Substitutions in a minibinder against a Streptomyces PqqD family chaperone

The target is a PqqD family chaperone from Streptomyces, involved in lasso peptide biosynthesis. The site spans several of its strands, their adjoining loops and the neighbouring helices.

Target sequence: MRFALPPHVTNTETEHGAVLLNEKTGRYWQANDAGARVLRCLLDGGTAETAAAALRPGDPKAYERALRDVRAMIDGLRDAGLVIS

Starting binder, 93 residues: SNIFDELSELLEEAYESGILTEKFAKMISKQLEKIEKSGVDEKKVKKIFKELLELPEDEPDFGFEIYDREVTEEGIIGFLRFMRFLRRQLRRR

Predicted starting complex, target first:
């Protein structure tokens, strides 16, 4: 269950977000602070569950929404060819 | 005055600030040039960008947007959303 960027995808983390570029397709992605934190967590070996929990600690309803959003993010990035998972 | 000049200056500032790598900045610059050379109405682009800037500046949740480099109306709107993101990043520094 390793989450990794393909070699043709550039990730630039900023103070308040991140920018990803797929150099093969020219598709690119931007994330706000929350999205960039999720991406970092996944790249560091985390799961969708750990990333969602970190975003919304101690709130079960917020956690469920975050988990759905994280999973949708992963699916969208995978479909766009921006990540391998 | 010219929206393409304004967007070019914004892109250069984002690169100089470290928000974009050199490679990414070059690719986005090529996209800007492609849109400009497509013959799209400068006033329409400026109007769309102004309308995008009028939307709430801060989003309360995830912002995950994937953009294409197609020169279509949707592709131009996506490009302008990305330029808005860059402008907002620079203003929050």
């Amino acid at each position: 269950m390793r989450f990794a960027l393909p070699p043709h995808v550039t990730n630039t983390e900023t103070e308040h977000g991140a920018v990803l570029l797929n150099e093969k397709t020219g598709r690119y992605w931007q994330a706000n602070d929350a999205g960039a934190r999720v991406l970092r967590c996944l790249l560091d070996g985390g799961t969708a569950e750990t990333a969602a929990a970190a975003l919304r600690p101690g709130d079960p309803k917020a956690y469920e929404r975050a988990l759905r959003d994280v999973r949708a993010m992963i699916d969208g990035l995978r479909d766009a060819g921006l990540v391998i998972s | 005055s010219n929206i393409f000049d304004e967007l070019s200056e914004l892109l250069e500032e984002a690169y100089e600030s470290g928000i974009l790598t050199e490679k990414f900045a070059k690719m986005i610059s090529k996209q800007l040039e492609k849109i400009e050379k497509s013959g799209v109405d400068e006033k329409k682009v400026k109007k769309i960008f102004k309308e995008l800037l009028e939307l709430p500046e801060d989003e309360p949740d995830f912002g995950f947007e994937i953009y294409d480099r197609e020169v279509t109306e949707e592709g131009i709107i996506g490009f302008l959303r990305f330029m808005r993101f860059l402008r907002r990043q620079l203003r929050r520094r």

Every structure and binding effect described here is computed, not measured.

We begin with F24Y, in the binder's second helix. The start has no reliable pose, so Phe24 has no assignable partners. Once F24Y is in the sequence, affinity is predicted to be lower. The pose remains uncertain, leaving the loss unexplained.

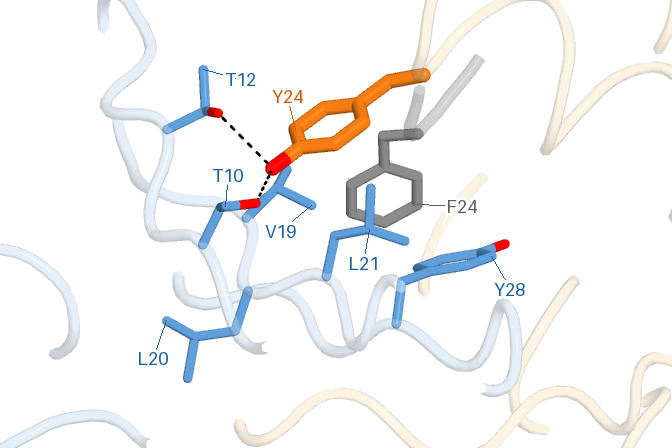
F24Y near target Val19, Leu20, Leu21 and Tyr28, with the old side chain gray, the new one orange and target residues blue. Each close-up shows one of several predicted models, with close polar atoms joined by dashes; a bond that most other predictions lack is treated as absent in the text.

L20F puts an aromatic ring in a binder loop whose contacts are equally uncertain. The predicted affinity trails that of the running best, still the start. No dependable pose emerges to say why.

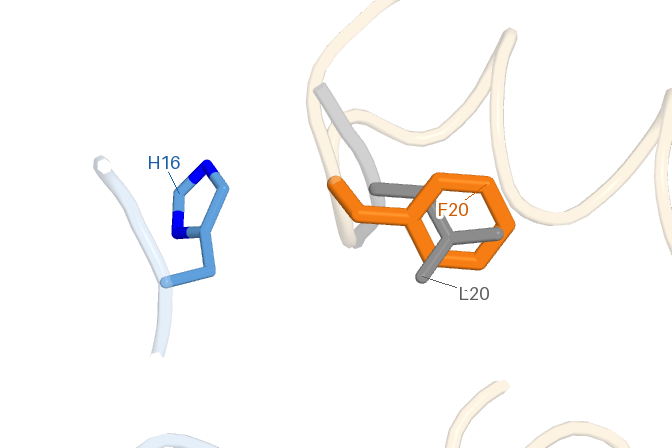
L20F near target His16, with the old binder laid onto the new pose.

K23Y replaces a second-helix lysine, again without assignable partners. Where it is made, modelled affinity slips. This variant cannot be placed reliably either, and the start stands.

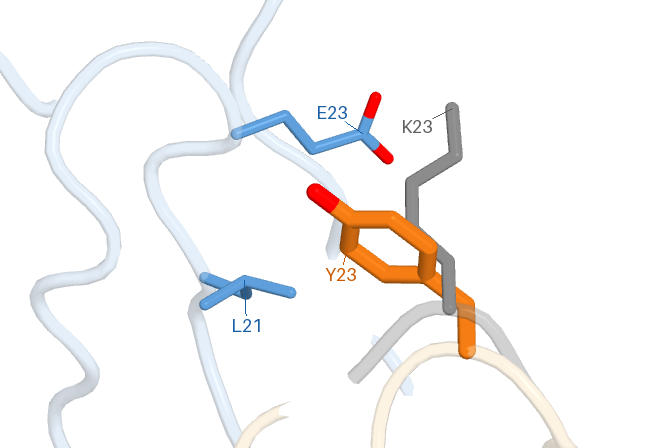
K23Y with target Leu21 and Glu23.

R69N exchanges a loop arginine, its contacts unknown, for a short, neutral amide. The variant is predicted to bind better and becomes the running best. There is now a credible pose, with binder Asn69 against target Gly26. Perhaps this close approach suits a smaller, uncharged residue.

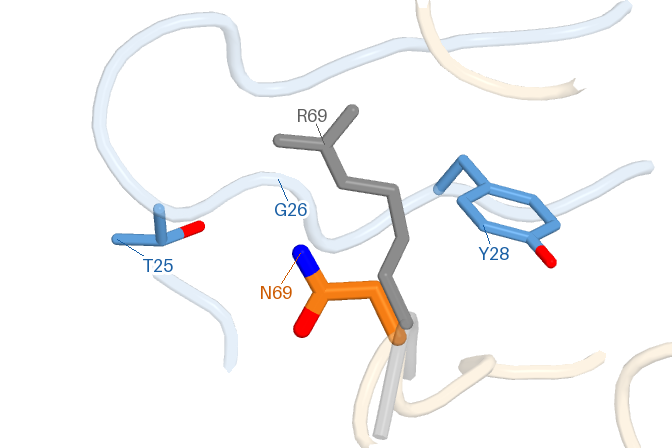
R69N with target Thr25, Gly26 and Tyr28.

E65G removes the side chain of binder Glu65, a strand residue paired backbone to backbone with target Gln30. Set against the running best, its computed binding is far superior, and it is carried forward. Gly65 keeps the pairing, and binder Tyr67 gains a backbone hydrogen bond to target Arg27, while binder Met27 and Ile66 lose contact with target Leu21 and Ala80, respectively. Shedding glutamate's bulk or charge probably lets the strands settle together.

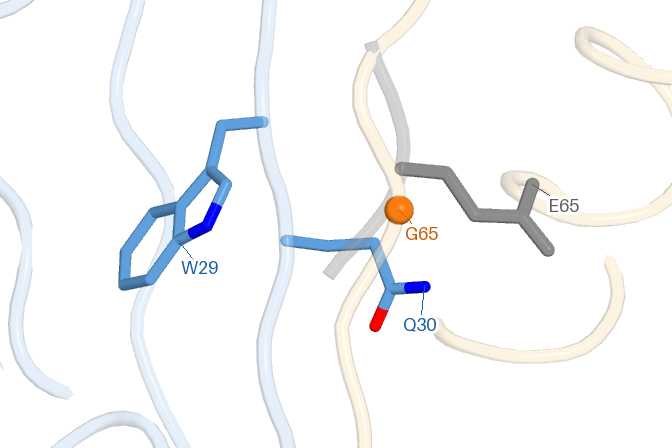
E65G with target Trp29 and Gln30.

P60D changes a loop proline that grazes target Ala34. Basically, it leaves predicted binding as it was, and it is not kept. Asp60 makes a backbone hydrogen bond to target Arg56, apparently for little net return.

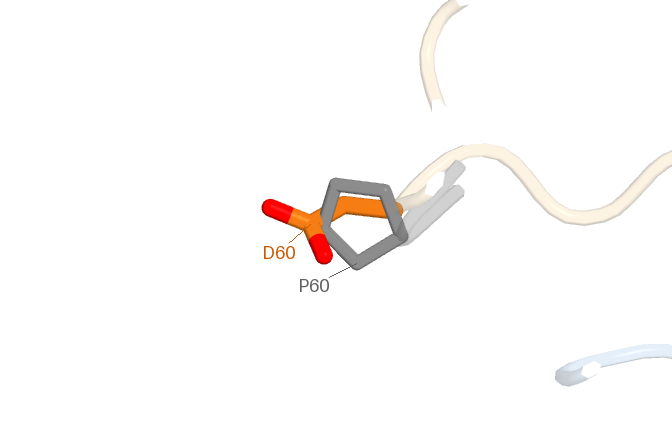
P60D, with no target residue close enough to be drawn.

F85Y adds a hydroxyl to binder Phe85, which rests on target Val19 and Gln30 from the fourth helix. With it in the sequence, affinity is expected to be much lower. The binder no longer has a trustworthy pose, plausibly because the site lacks room or a hydrogen-bond partner for the hydroxyl.

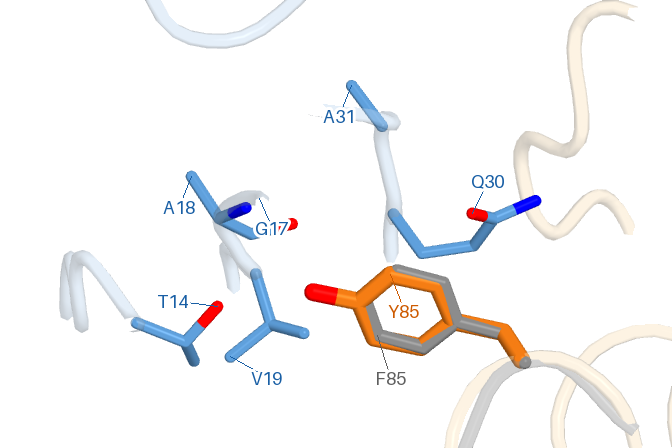
F85Y laid onto the earlier design's pose, near target Val19, Gln30 and Ala31.

Q89D lies a turn further along, where binder Gln89 hydrogen-bonds to target Thr14 and the backbone of target His16, and also leans on that histidine. The modelled affinity trails the running best by a wide margin. Asp89 retains those contacts and binder Met27 regains target Leu21, so the contacts do not explain the drop. Partly burying a negative charge may be the cost.

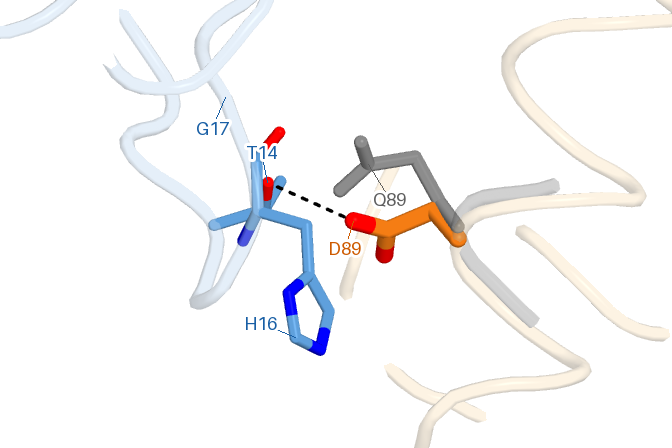
Q89D with target Thr14, His16 and Gly17.

P60D+G63S alters binder Pro60, which brushes target Ala34, and Gly63 in the same loop, which makes backbone hydrogen bonds with target Asn32. The variant is predicted to bind better, and both substitutions are carried forward. Ser63 keeps those bonds and adds packing against Asn32, and binder Ile66 reaches target Leu77. Target Arg56 gains a backbone hydrogen bond with binder Asp60 but loses its salt bridge to binder Asp61. Since P60D alone was neutral, the serine probably supplies the gain, by itself or together with Asp60.

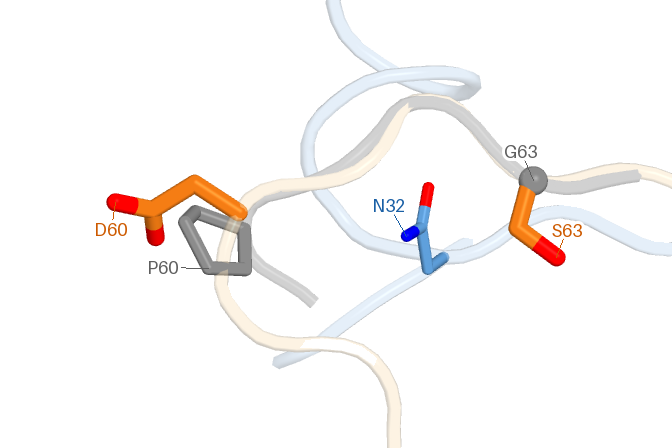
P60D+G63S with target Asn32.

F82L shrinks a fourth-helix residue that lies across target Val19, Tyr28 and Gln30. Against the running best, its predicted binding is far inferior. Leu82 no longer reaches Gln30, binder Phe24 loses target Leu20 and Tyr28, and binder Ile19 loses target Thr14. New contacts, including backbone hydrogen bonds from binder Gly78 and Phe79 to target Tyr28, do not compensate. The ring seems to organize the packing around it.

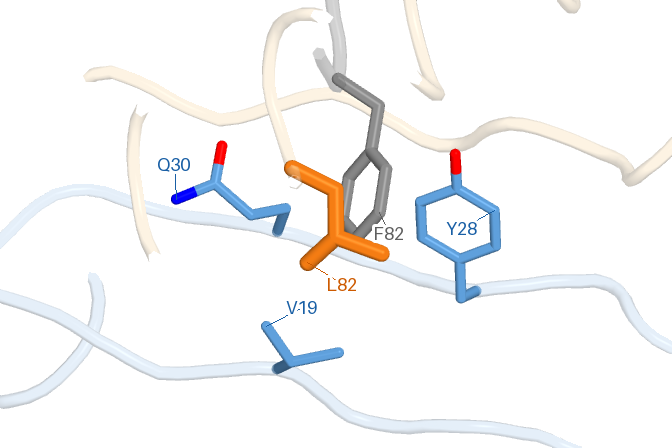
F82L with target Val19, Tyr28 and Gln30.

R93N changes the binder's terminal arginine, which only skims target Glu15. It essentially leaves computed binding unchanged and is not adopted. Asn93 lightly touches target Glu15 and His16, suggesting a peripheral position.

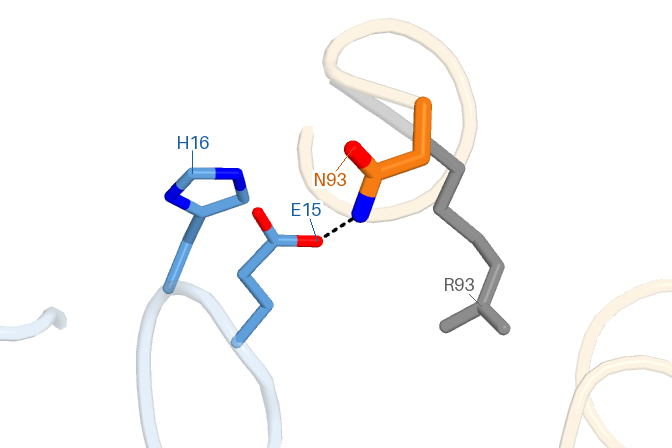
R93N with target Glu15 and His16.

K23H+Q89T replaces binder Lys23, salt-bridged to target Glu23, and binder Gln89, hydrogen-bonded to target Thr14 and His16. Once both are in, predicted affinity is much lower. His23 touches the glutamate without a salt bridge, Thr89 loses the hydrogen bonds, and binder Ile19, Ser63 and Ile66 give up some packing. Lost charge and shorter reach could each matter, but this variant cannot separate them.

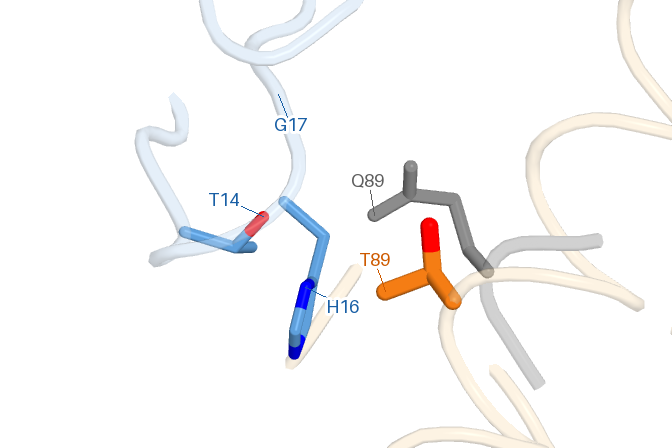
Q89T with target Thr14, His16 and Gly17.

D60K+I66G reverses the charge of binder Asp60, bonded to target Arg56, and strips the strand side chain that sits on target Trp29, Gly76 and Leu77. The expected affinity falls far short of the running best. Lys60 merely grazes target Asn32, Gly66 hardly meets target Tyr28 and Trp29, and binder Tyr67 loses its bond to target Arg27. Lost hydrophobic packing and a looser strand are plausible causes, as is a positive charge near Arg56; neither substitution is tested alone.

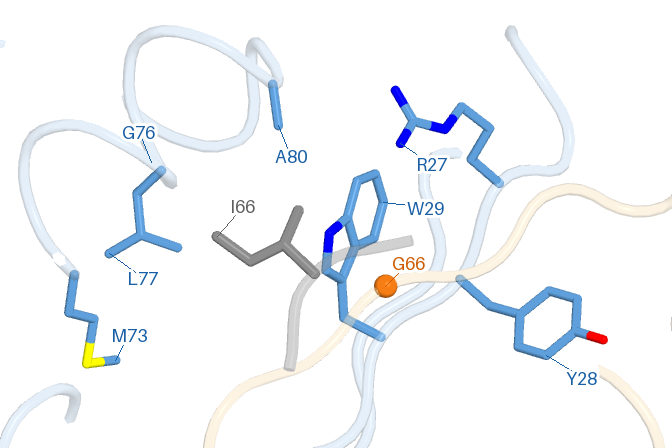
I66G with target Tyr28, Trp29, Gly76 and Leu77.

S63A+F85V trims binder Ser63, which lies against target Asn32, and binder Phe85, which covers target Val19 and Gln30. Where both are made, modelled affinity drops steeply. No reliable pose remains. The similar result with F85Y makes position 85 the suspect, though S63A may contribute.

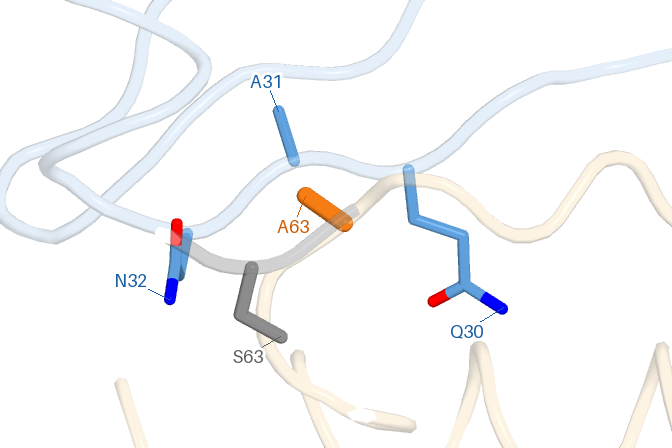
S63A with target Gln30, Ala31 and Asn32.

R92Q changes a fourth-helix arginine resting on target His16. The variant is predicted to bind about as well, and Arg92 stays. Gln92 keeps the packing and adds a backbone hydrogen bond to His16, so the positive charge looks dispensable.

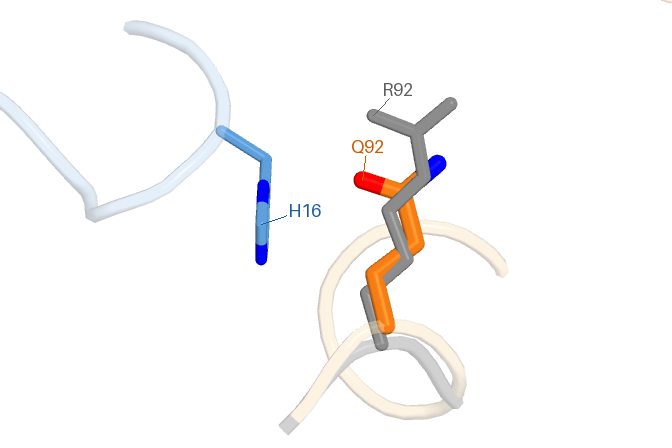
R92Q with target His16.

Y67S removes a ring from the binder's strand. Tyr67 lies against target Tyr28 and Gln30, hydrogen-bonds to the latter, and makes backbone bonds with target Arg27 and Tyr28. Computed binding is practically indistinguishable from that of the running best, which stands. Ser67 loses Gln30 but keeps the backbone bonds and Tyr28 packing, which may be what counts here.

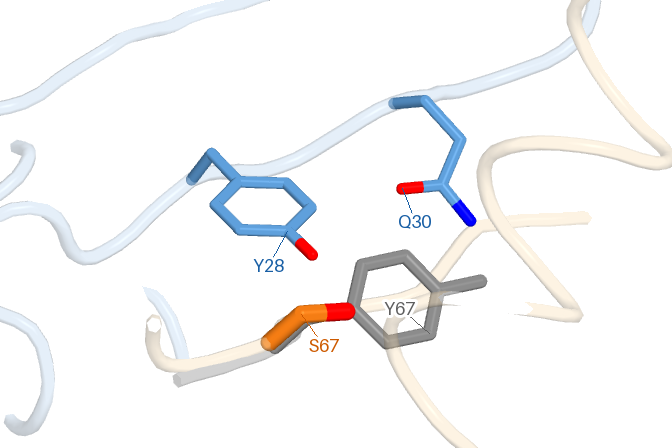
Y67S with target Tyr28 and Gln30.

F62V shortens a binder loop residue nestled among target Ala34, Gly35, Val38, Leu55, Asp69, Val70 and Met73. It leaves predicted binding about where it was and is not kept. Val62 holds on only to Ala34 and Gly35, but binder Asp61 recovers its salt bridge to target Arg56, and binder Phe64 and Met27 pick up target Ala72 and Leu21, respectively. These adjustments may offset the loss.

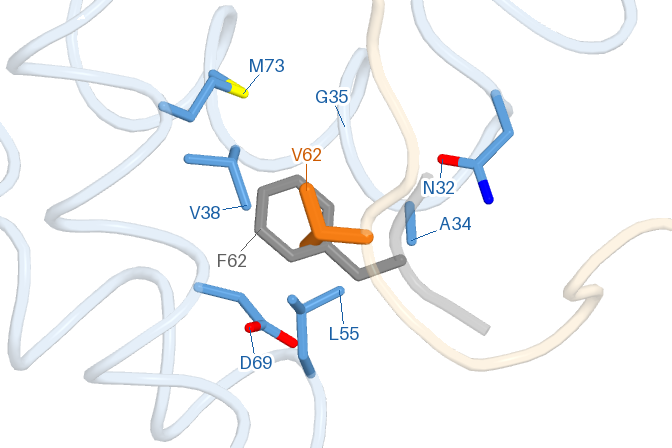
F62V with target Ala34, Gly35, Val38, Leu55 and Met73.

The best design overall is R69N+E65G+P60D+G63S, with a confidently modelled interface and predicted binding far better than that of the start.

Final sequence: SNIFDELSELLEEAYESGILTEKFAKMISKQLEKIEKSGVDEKKVKKIFKELLELPEDEDDFSFGIYDNEVTEEGIIGFLRFMRFLRRQLRRR

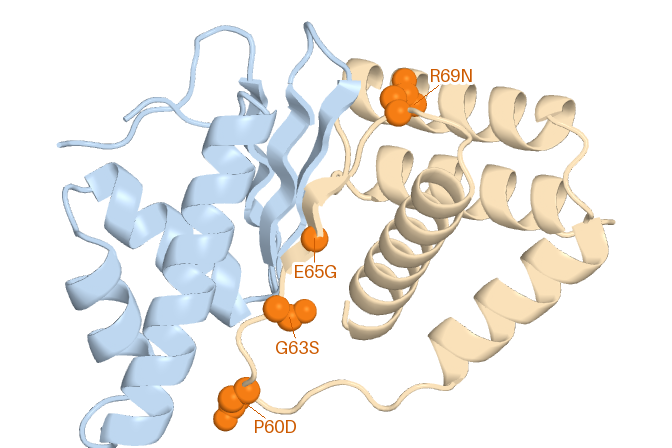
The whole final complex, with the target pale blue, the binder pale orange and side chains that differ from the start as orange spheres.

The predictions favor a binder that pairs a strand with target Tyr28 and Gln30 and continues its backbone bonding to target Asn32. Along that stretch of the binder, they prefer serine to glycine at 63 (tested with Asp60), glycine to glutamate at 65, and asparagine to arginine at 69. A hydrophobic residue at 66, facing target Trp29 and Leu77, is probably worth keeping, though it was only changed as part of a pair.

On the binder's helices, they favor phenylalanine at 82 and 85, over target Val19 and Gln30, and neutral glutamine at 89, reaching target Thr14 and His16. With less certainty, they also favor binder Phe24, and binder Lys23 opposite target Glu23. The things to avoid are a hydroxyl on the ring at binder position 24 or 85, leucine at 82, aspartate at 89, and the aromatic replacements tried at 20 and 23. Binder positions 62, 67, 92 and 93 each accept a smaller side chain with little predicted change, so even a residue with extensive contacts need not be one the interface depends on.